User: The target is a VapC family toxin from a type II toxin-antitoxin system of Candidatus Methanoperedenaceae. The site spans helices, strands and loops, and the binder is an antibody Fv.

Target: MTESKKPGSKIILDTCVLLEYFLNSKKADEVEKLLNKIVSGELEGHISSSTITEITTIFIRENAENKIPEVLDFLKNSFLIIDTTPEIAFLAGTIKAKYQTREKGLSHVDAVICASAILFDCTIVTYDSEFDRVSEVIIKRPQNIK

Starting design: VH: QVQLKQSDAELVKPGASVKISCKASGYTFKPQVIHWVKQKPEQGLDWIGYIYIKDGEAKYNEKFKDKVTLTADKSSSTASMHLNSLTSEDSAVYFCKRIYRQSDYWGQGTTLTVSS VL: DILMTQSHKFMSTSVGDRVSITCKASQDVYTRVAWYQQKPGRSPKVLIYSASYRATGVPDRFTGSGSGTDFTLTISNVQSEDLTDYFCQQLEDLPFTFGVGTKLELK

Co-folded model of the target and the binder:
């Protein structure tokens, strides 16, 4: 029932999903269908404020800085942006420590996304399999969002 | 900035059909979705459905599925609503709109009057 | 379909007052509610989305609250331009139904 529960209309996107769309990869059409559901109001879309950090970094590194105002406007108008409060930061640290192994670990941003998902009752939408280890969260791939 | 411009008011006879258009401009990213809403005095607002501009896929309120057909023209960024077999119950102001999470934009409305 | 009920079609108030407009959903819609303002002859304008978040450019005297089935739009320090119509809408399930509206009038 967890992967098909009705309240699963609240989602939080991992940065990698948005990059597939903004950088027009082979997965861009698949992500566009997901984004259509967010902008239609059928899904309540969330992103971490850390996702804005990551997107900004990549656009500057790729010499696409001139597109940043447009991308930020889209994100602010399409998503509820979740700030990293002390509560989220503490929970993120707890998750990061719990799933840290000698050879594997969640990135800081991935842990913040997990904590945000728990506190805001969101399903995480990502292509990254590292999230699959985190038992406290529900994970779906973009193509599996109804 | 997204702007939605709707076609002019219509005065039509019962039994006729009408097309109400909504042209979107100023959009920065696809996807684009246009919602349609009917407003009659004293009956409030009814959600009719929405359409994706890019591919013309639409979803309808079951209440309107036999009355309304939504279409889109990607090249002109125009969504259109076709109403058939008009009756006095179809007299209303019809709005197109887009949802932005932290802001919203509505067309100016198109008044349809069905009168014998 | 989810029914959105605004129990007061008309409410009287004075400039400077605090007023609360209510909306009740026929089933759980979580926080998936928007509030709109509409002036005569104009298109609706979103005030509140997701039950409690103010839309861009909306004065902070407008606040939204509630979850589940009971939702409230509160206007503190009512201004003369606020004496108009207010609608709620749920966005949990298609069709995205509206309340019938509440008209805020001068006492």
């Amino acid at each position: 029932m967890t992967e098909s529960k009705k309240p699963g209309s609240k989602i939080i996107l991992d940065t990698c999903v948005l990059l597939e769309y903004f950088l027009n990869s082979k997965k861009a059409d698949e992500v566009e269908k997901l984004l259509n559901k967010i902008v239609s109001g059928e899904l309540e879309g969330h992103i971490s404020s850390s996702t804005i950090t990551e997107i900004t970094t990549i656009f500057i590194r790729e010499n696409a800085e001139n597109k940043i105002p447009e991308v930020l406007d889209f994100l602010k108008n399409s998503f509820l942006i979740i700030d990293t409060t002390p509560e989220i930061a503490f929970l993120a640290g707890t998750i990061k420590a719990k799933y840290q192994t000698r050879e594997k670990g969640l990135s800081h941003v991935d842990a913040v996304i997990c904590a945000s998902a728990i506190l805001f009752d969101c399903t995480i939408v990502t292509y990254d399999s590292e999230f699959d280890r985190v038992s406290e969260v529900i994970i779906k791939r973009p193509q599996n969002i109804k | 900035q997204v702007q939605l411009k709707q076609s002019d008011a219509e005065l039509v006879k019962p039994g006729a059909s009408v097309k109400i258009s909504c042209k979107a401009s100023g959009y920065t990213f696809k996807p684009q979705v246009i919602h349609w809403v009917k407003q009659k005095p004293e009956q409030g607002l009814d959600w009719i459905g929405y359409i994706y501009i890019k591919d013309g896929e639409a979803k309808y309120n079951e209440k309107f599925k036999d009355k309304v057909t939504l279409t889109a023209d990607k090249s002109s960024s125009t969504a259109s609503m076709h109403l058939n077999s008009l009756t006095s119950e179809d007299s209303a102001v019809y709005f197109c709109k887009r949802i932005y999470r932290q802001s919203d934009y509505w067309g100016q409305g198109t008044t349809l009057t069905v009168s014998s | 379909d989810i029914l959105m009920t605004q129990s007061h079609k008309f409410m009287s108030t004075s400039v400077g007052d605090r007023v609360s407009i209510t909306c009740k959903a026929s089933q759980d819609v979580y926080t998936r509610v928007a509030w709109y303002q509409q002036k005569p002859g104009r298109s609706p304008k979103v005030l509140i989305y997701s039950a409690s978040y103010r839309a861009t450019g909306v004065p902070d005297r407008f606040t939204g609250s509630g979850s589940g089935t009971d939702f409230t739009l509160t206007i503190s320090n009512v201004q003369s331009e606020d004496l108009t119509d207010y609608f709620c809408q749920q966005l949990e399930d298609l069709p995205f139904t509206f309340g019938v509206g509440t008209k805020l009038e001068l006492k």

What does the site offer?

Reply: The target presents a hydrophobic patch around Tyr21, Leu35 and Phe74, backbone groups and acidic side chains from Ser40 to Glu44, and a mixed stretch from Asn77 to Leu80. Every gain, loss or unchanged result here, like every structure, is computed rather than measured. Numbering is sequential along each chain, binder residues are marked heavy or light, and the parent is the best design so far.

User: Round one puts threonine in place of heavy Val33. What happens?

Reply: The valine rests against target Val39 and Ser40. The mutation is a large predicted loss. No reliable pose emerges, but threonine's similar size suggests that its hydroxyl is unwelcome.

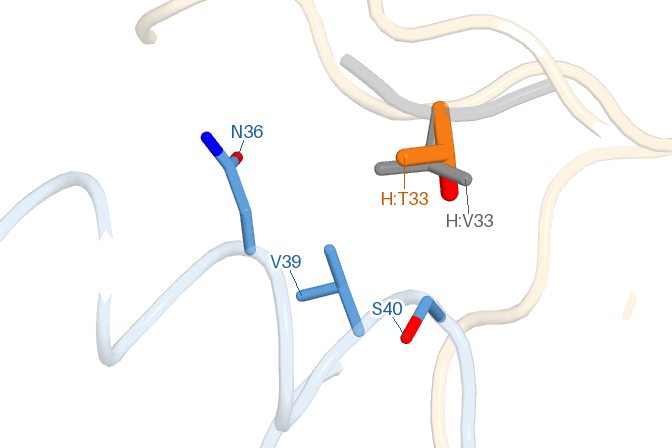
Threonine (orange) in place of heavy Val33 (gray), with target Asn36, Val39 and Ser40 (blue). Throughout, dashed lines are the polar contacts of just the one model drawn; the text follows the consensus of the predictions, so the two can differ.

User: And histidine in place of light Arg32?

Reply: The arginine hydrogen-bonds to the backbone of target Gly41 and Glu42 and forms a salt bridge with Glu44. Histidine is predicted to diminish binding sharply. Its placement is uncertain; shorter and mostly neutral, it probably cannot replace that network.

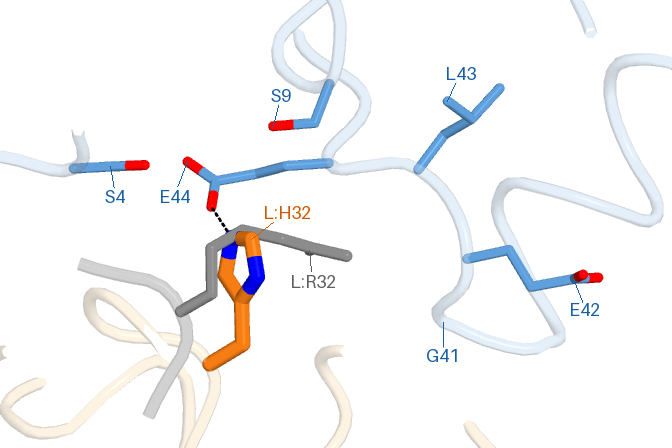
Histidine in place of light Arg32, near target Gly41, Glu42 and Glu44.

User: What about histidine in place of heavy Tyr100, with phenylalanine in place of light Tyr53?

Reply: These tyrosines touch target Asn77 and Leu80, respectively. The pair is predicted to be tolerated, without gain, so the parent stays. Histidine hydrogen-bonds to Asn77 and phenylalanine shifts to target Phe120, apparently an even trade.

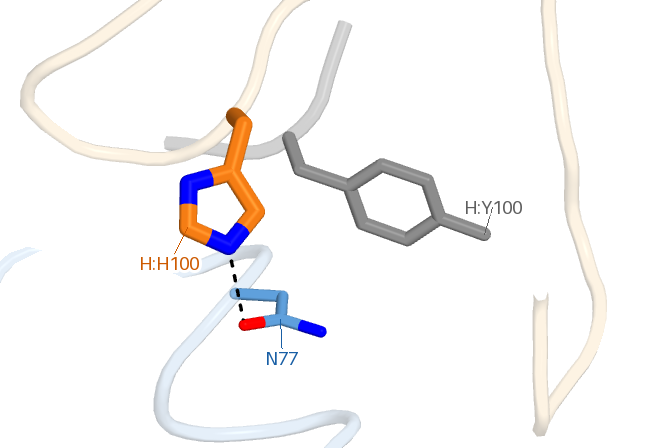
Histidine in place of heavy Tyr100, beside target Asn77.

User: And the reverse, phenylalanine in place of heavy Tyr100 and histidine in place of light Tyr53?

Reply: The same Asn77 and Leu80 contacts are at stake. The variant is level with the parent by the score and is not kept. Phenylalanine still meets Asn77 while histidine finds no lasting partner, suggesting neither tyrosine is essential.

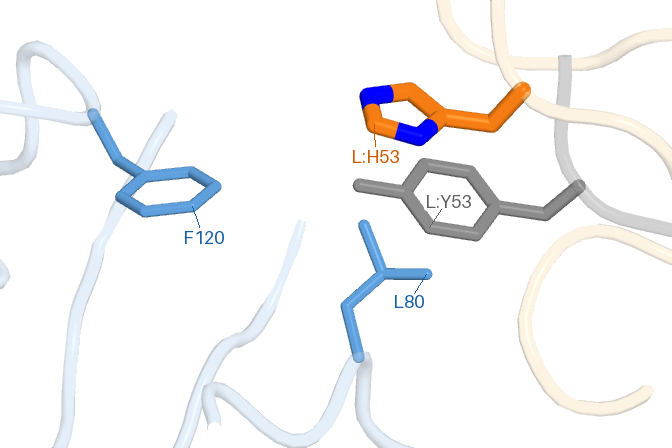
Histidine in place of light Tyr53, with target Leu80 and Phe120.

User: How does leucine fare in place of light Phe96?

Reply: The ring lies against target Gly41 and Glu42. Leucine is predicted to be very damaging. There is no dependable pose, though a flat ring plausibly covers this glycine loop better than a branched side chain.

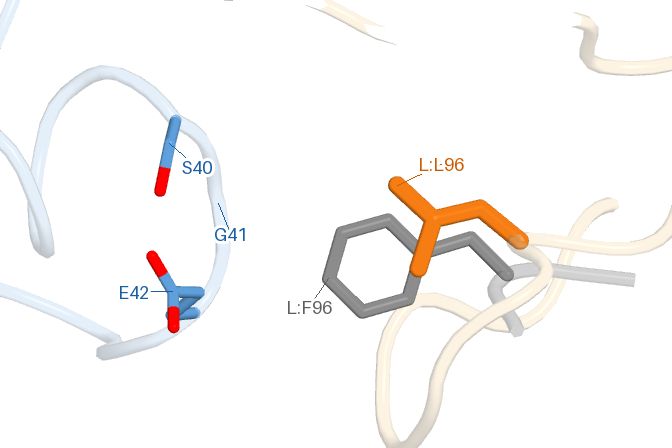
Leucine in place of light Phe96, near target Gly41 and Glu42.

User: Isoleucine in place of light Leu91?

Reply: The leucine only grazes target Gly41. Isoleucine is far inferior by the score and leaves the complex uncertain. So faint a contact does not explain the drop.

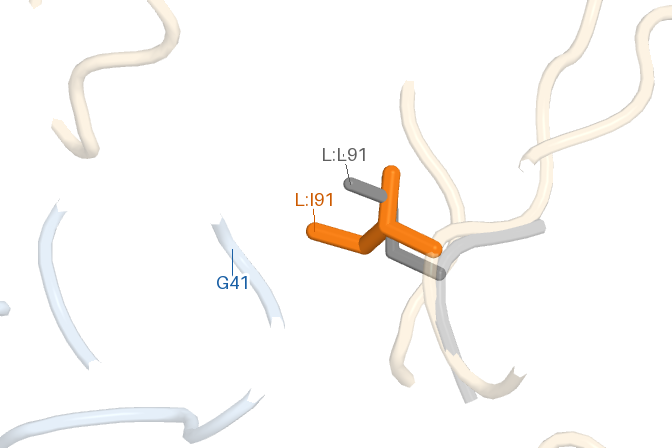
Isoleucine in place of light Leu91, beside target Gly41.

User: What does phenylalanine do in place of heavy Thr28?

Reply: The threonine just brushes target Glu70. The result is a large predicted loss. No trustworthy pose shows why, though the ring may crowd its surroundings.

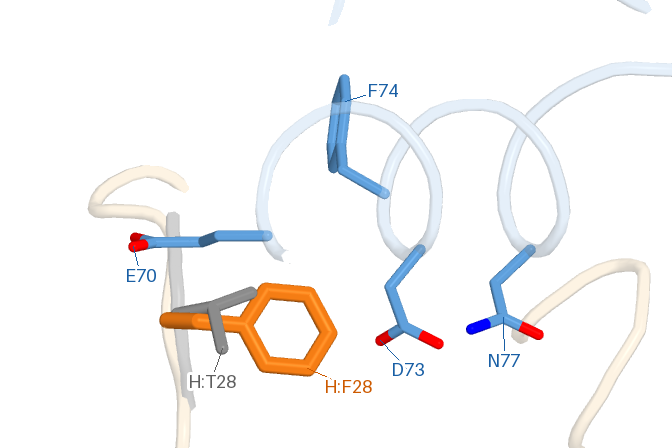
Phenylalanine in place of heavy Thr28, overlaid on the parent's pose near target Glu70, Asp73 and Phe74.

User: And leucine in place of heavy Pro31?

Reply: This CDR-H1 proline contacts target Leu35, Asn36 and Val39. Leucine is predicted to boost binding, and this design becomes the parent. It keeps Leu35 and reaches target Tyr21, Glu32 and Phe74, probably filling the hydrophobic patch more fully.

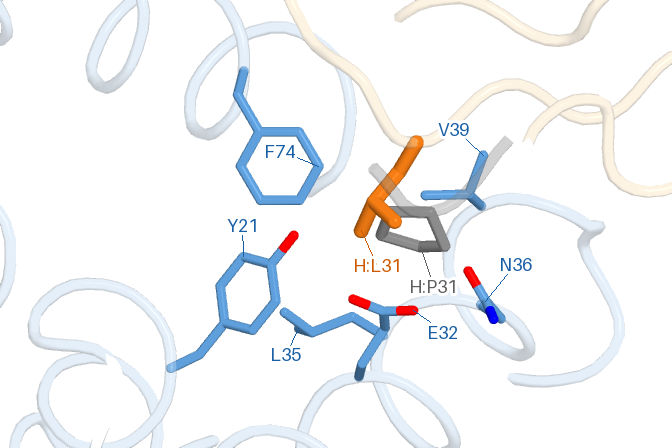
Leucine in place of heavy Pro31, among target Tyr21, Glu32, Leu35 and Phe74.

User: What about isoleucine in place of heavy Leu31, with asparagine in place of heavy Tyr50?

Reply: The leucine occupies that patch, while the tyrosine covers target Ser40 and Glu42, hydrogen-bonding to the latter. Together the mutations are predicted to diminish binding greatly. Isoleucine retains much of the patch, but asparagine merely skims Ser40. Losing the tyrosine seems the likelier cause, though neither mutation is tested alone.

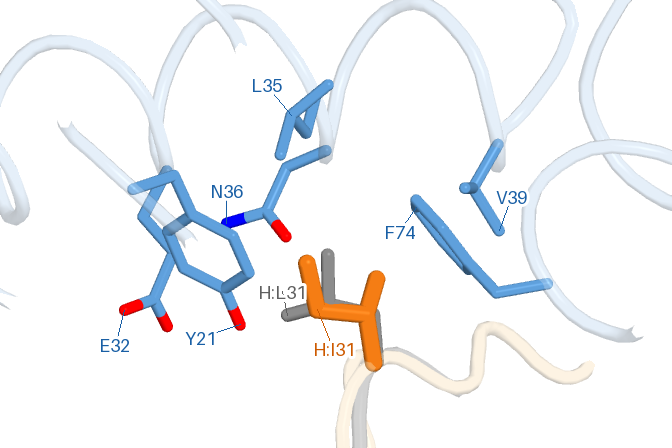
Isoleucine in place of heavy Leu31, among target Tyr21, Leu35, Val39 and Phe74.

User: Asparagine in place of heavy Gln102, plus leucine in place of light Ala55?

Reply: The glutamine lightly touches target Lys76 and Phe79; the alanine has no stable target partner. The pair is predicted to be neutral and is not kept. Neither new residue steadily engages the target, which may explain the indifference.

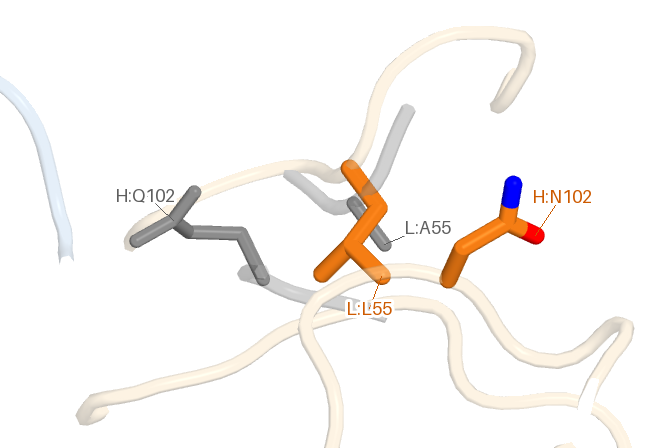
Asparagine in place of heavy Gln102 and leucine in place of light Ala55, with the parent overlaid on the new pose and no target residue close enough to draw.

User: How about proline in place of heavy Val33 and arginine in place of light Ser50?

Reply: The valine sits on target Val39 and Ser40, and the serine hydrogen-bonds to target Glu44. This round brings a steep predicted loss, with no convincing pose. Proline might distort the backbone, or arginine might overfill the serine's space.

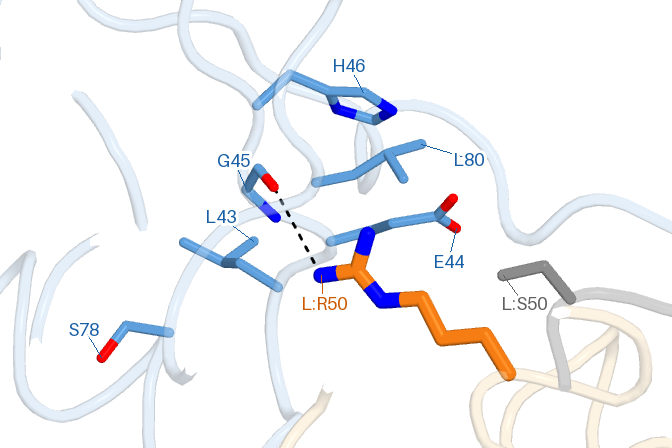
Arginine in place of light Ser50, near target Glu44, His46 and Leu80.

User: And glutamine in place of light Arg32, with aspartate in place of light Leu91?

Reply: The arginine holds target Gly41, Glu42 and Glu44, and the leucine grazes Gly41. The variant is inferior by the score. Glutamine hydrogen-bonds to Glu44 but lacks the salt bridge and backbone bonds, while aspartate hardly reaches Gly41. Both make the binder more negative, which probably suits this acidic stretch poorly.

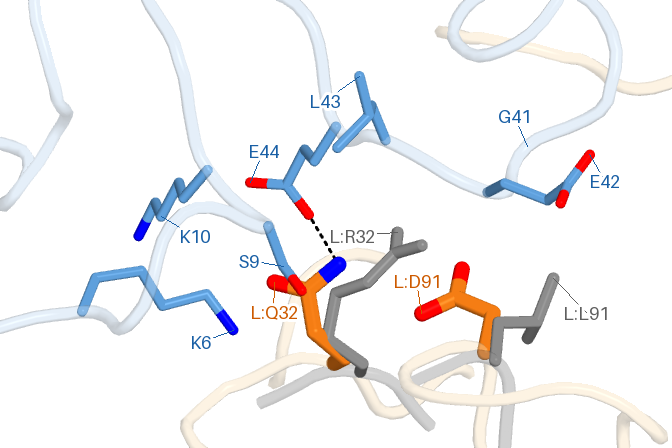
Glutamine in place of light Arg32 and aspartate in place of light Leu91, near target Gly41, Glu42 and Glu44.

User: What about proline in place of heavy Arg101 and arginine in place of light Tyr53?

Reply: In the parent, heavy Arg101 leans on target Lys76 and hydrogen-bonds to the backbones of Lys76 and Asn77; the tyrosine skims target Phe120. The pair is predicted to be advantageous and gives the new parent. Proline nestles against target Ser78, Phe79 and Leu80, while the new arginine hydrogen-bonds to target His46 and lies along Leu80 and Phe120. Broader packing may be responsible, but the credit cannot be divided.

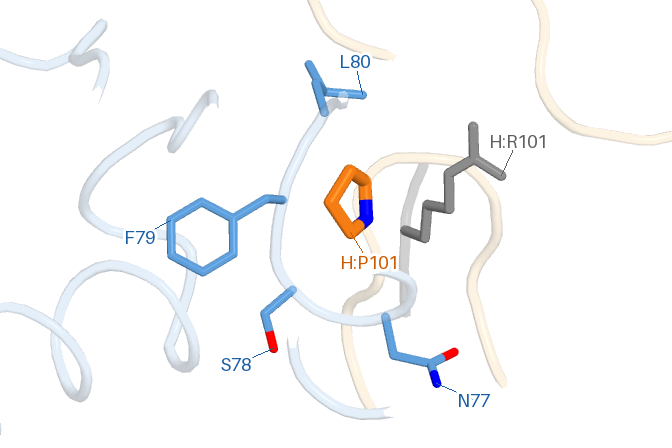
Proline in place of heavy Arg101, with the parent overlaid on the new pose beside target Ser78, Phe79 and Leu80.

User: Arginine in place of heavy His35?

Reply: The histidine hydrogen-bonds to the backbone of target Ser40. Arginine is predicted to be severely damaging. The pose is unresolved, but the side chain may be too long for this spot.

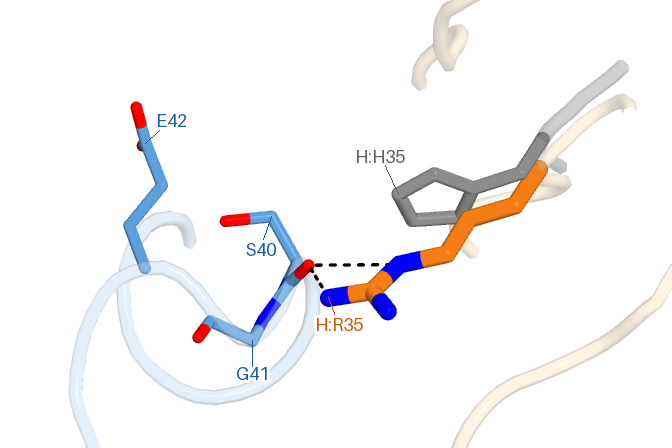
Arginine in place of heavy His35, near target Ser40, Gly41 and Glu42.

User: What follows from phenylalanine in place of heavy Tyr52 and arginine in place of light Tyr30?

Reply: Heavy Tyr52 rests on target Asn36 and bonds to its backbone; light Tyr30 has no persistent contact in this parent. There is no clear predicted change, so the parent stands. Phenylalanine still touches Asn36 and arginine meets target Gly8, suggesting the lost hydrogen bond is dispensable.

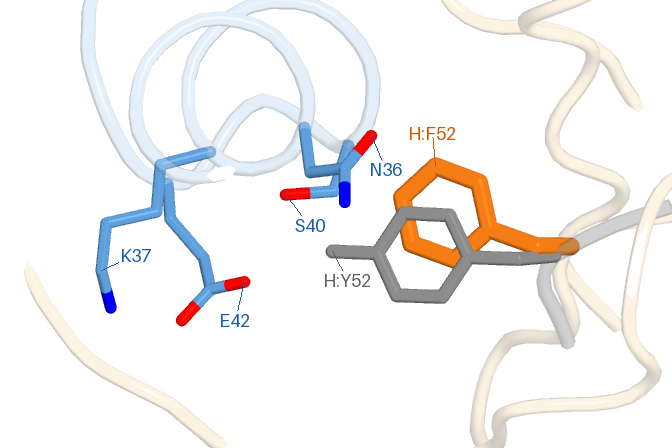
Phenylalanine in place of heavy Tyr52, near target Asn36 and Lys37.

User: And isoleucine in place of heavy Tyr52, with serine in place of heavy Tyr100?

Reply: The rings lie against target Asn36 and Asn77, respectively. This is a predicted gain, and both mutations carry forward. Isoleucine keeps the Asn36 contact, and serine hydrogen-bonds to the Asn77 backbone. Heavy His35, Ile99 and Tyr105 add contacts with target Ser40, Gly41 and Asn77, so the smaller pair may let the binder settle closer.

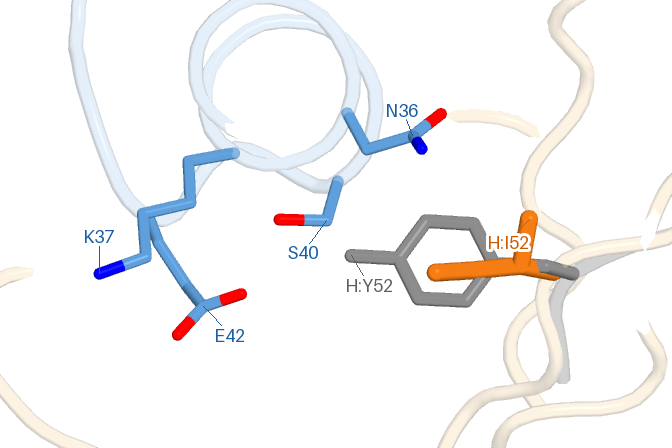
Isoleucine in place of heavy Tyr52, near target Asn36 and Ser40.

User: What about arginine in place of heavy Lys30 and glycine in place of light Arg32?

Reply: The lysine touches target Tyr21, and light Arg32 engages target Gly41, Glu42 and Glu44. The combination is predicted to diminish binding. The new arginine adds a hydrogen bond to Tyr21, but glycine gives up the whole network, which likely costs more.

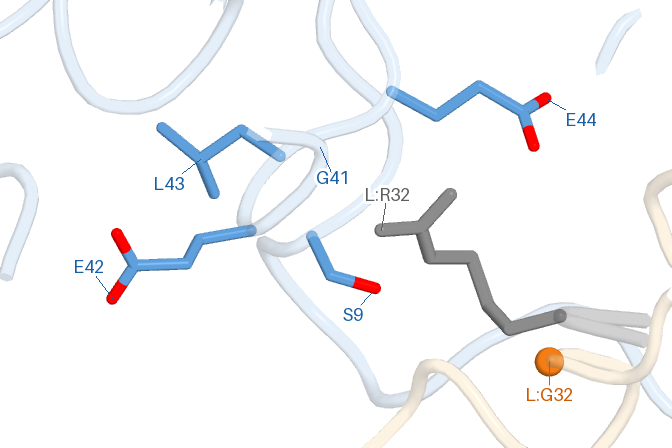
Glycine in place of light Arg32, near target Gly41, Glu42 and Glu44.

User: Which design is best overall?

Reply: The round sixteen design, which is far superior to the start by the score and has a confidently modelled interface. It carries heavy Leu31, Ile52, Ser100 and Pro101, and light Arg53.

Final design: VH: QVQLKQSDAELVKPGASVKISCKASGYTFKLQVIHWVKQKPEQGLDWIGYIIIKDGEAKYNEKFKDKVTLTADKSSSTASMHLNSLTSEDSAVYFCKRISPQSDYWGQGTTLTVSS VL: DILMTQSHKFMSTSVGDRVSITCKASQDVYTRVAWYQQKPGRSPKVLIYSASRRATGVPDRFTGSGSGTDFTLTISNVQSEDLTDYFCQQLEDLPFTFGVGTKLELK

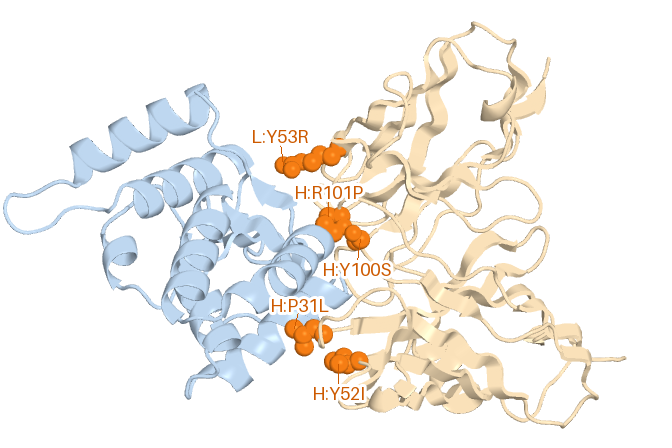
The final complex, with the target pale blue, the binder pale orange and the changed side chains as orange spheres.

User: What does this target want from a binder?

Reply: The predictions favor preserving the contacts around target Val39 to Glu44: valine at heavy 33, histidine at heavy 35, an aromatic ring at light 96, a long, positive arginine at light 32, and probably tyrosine at heavy 50.

Around that core, they favor leucine at heavy 31 for the hydrophobic patch. Two further changes are supported only as pairs: proline at heavy 101 with arginine at light 53 near target Leu80, and the smaller isoleucine and serine at heavy 52 and 100.

They disfavor shortening light Arg32, or adding bulk at heavy 28 or 35. Even conservative mutations, such as threonine at heavy 33 or isoleucine at light 91, bring large predicted losses near the core.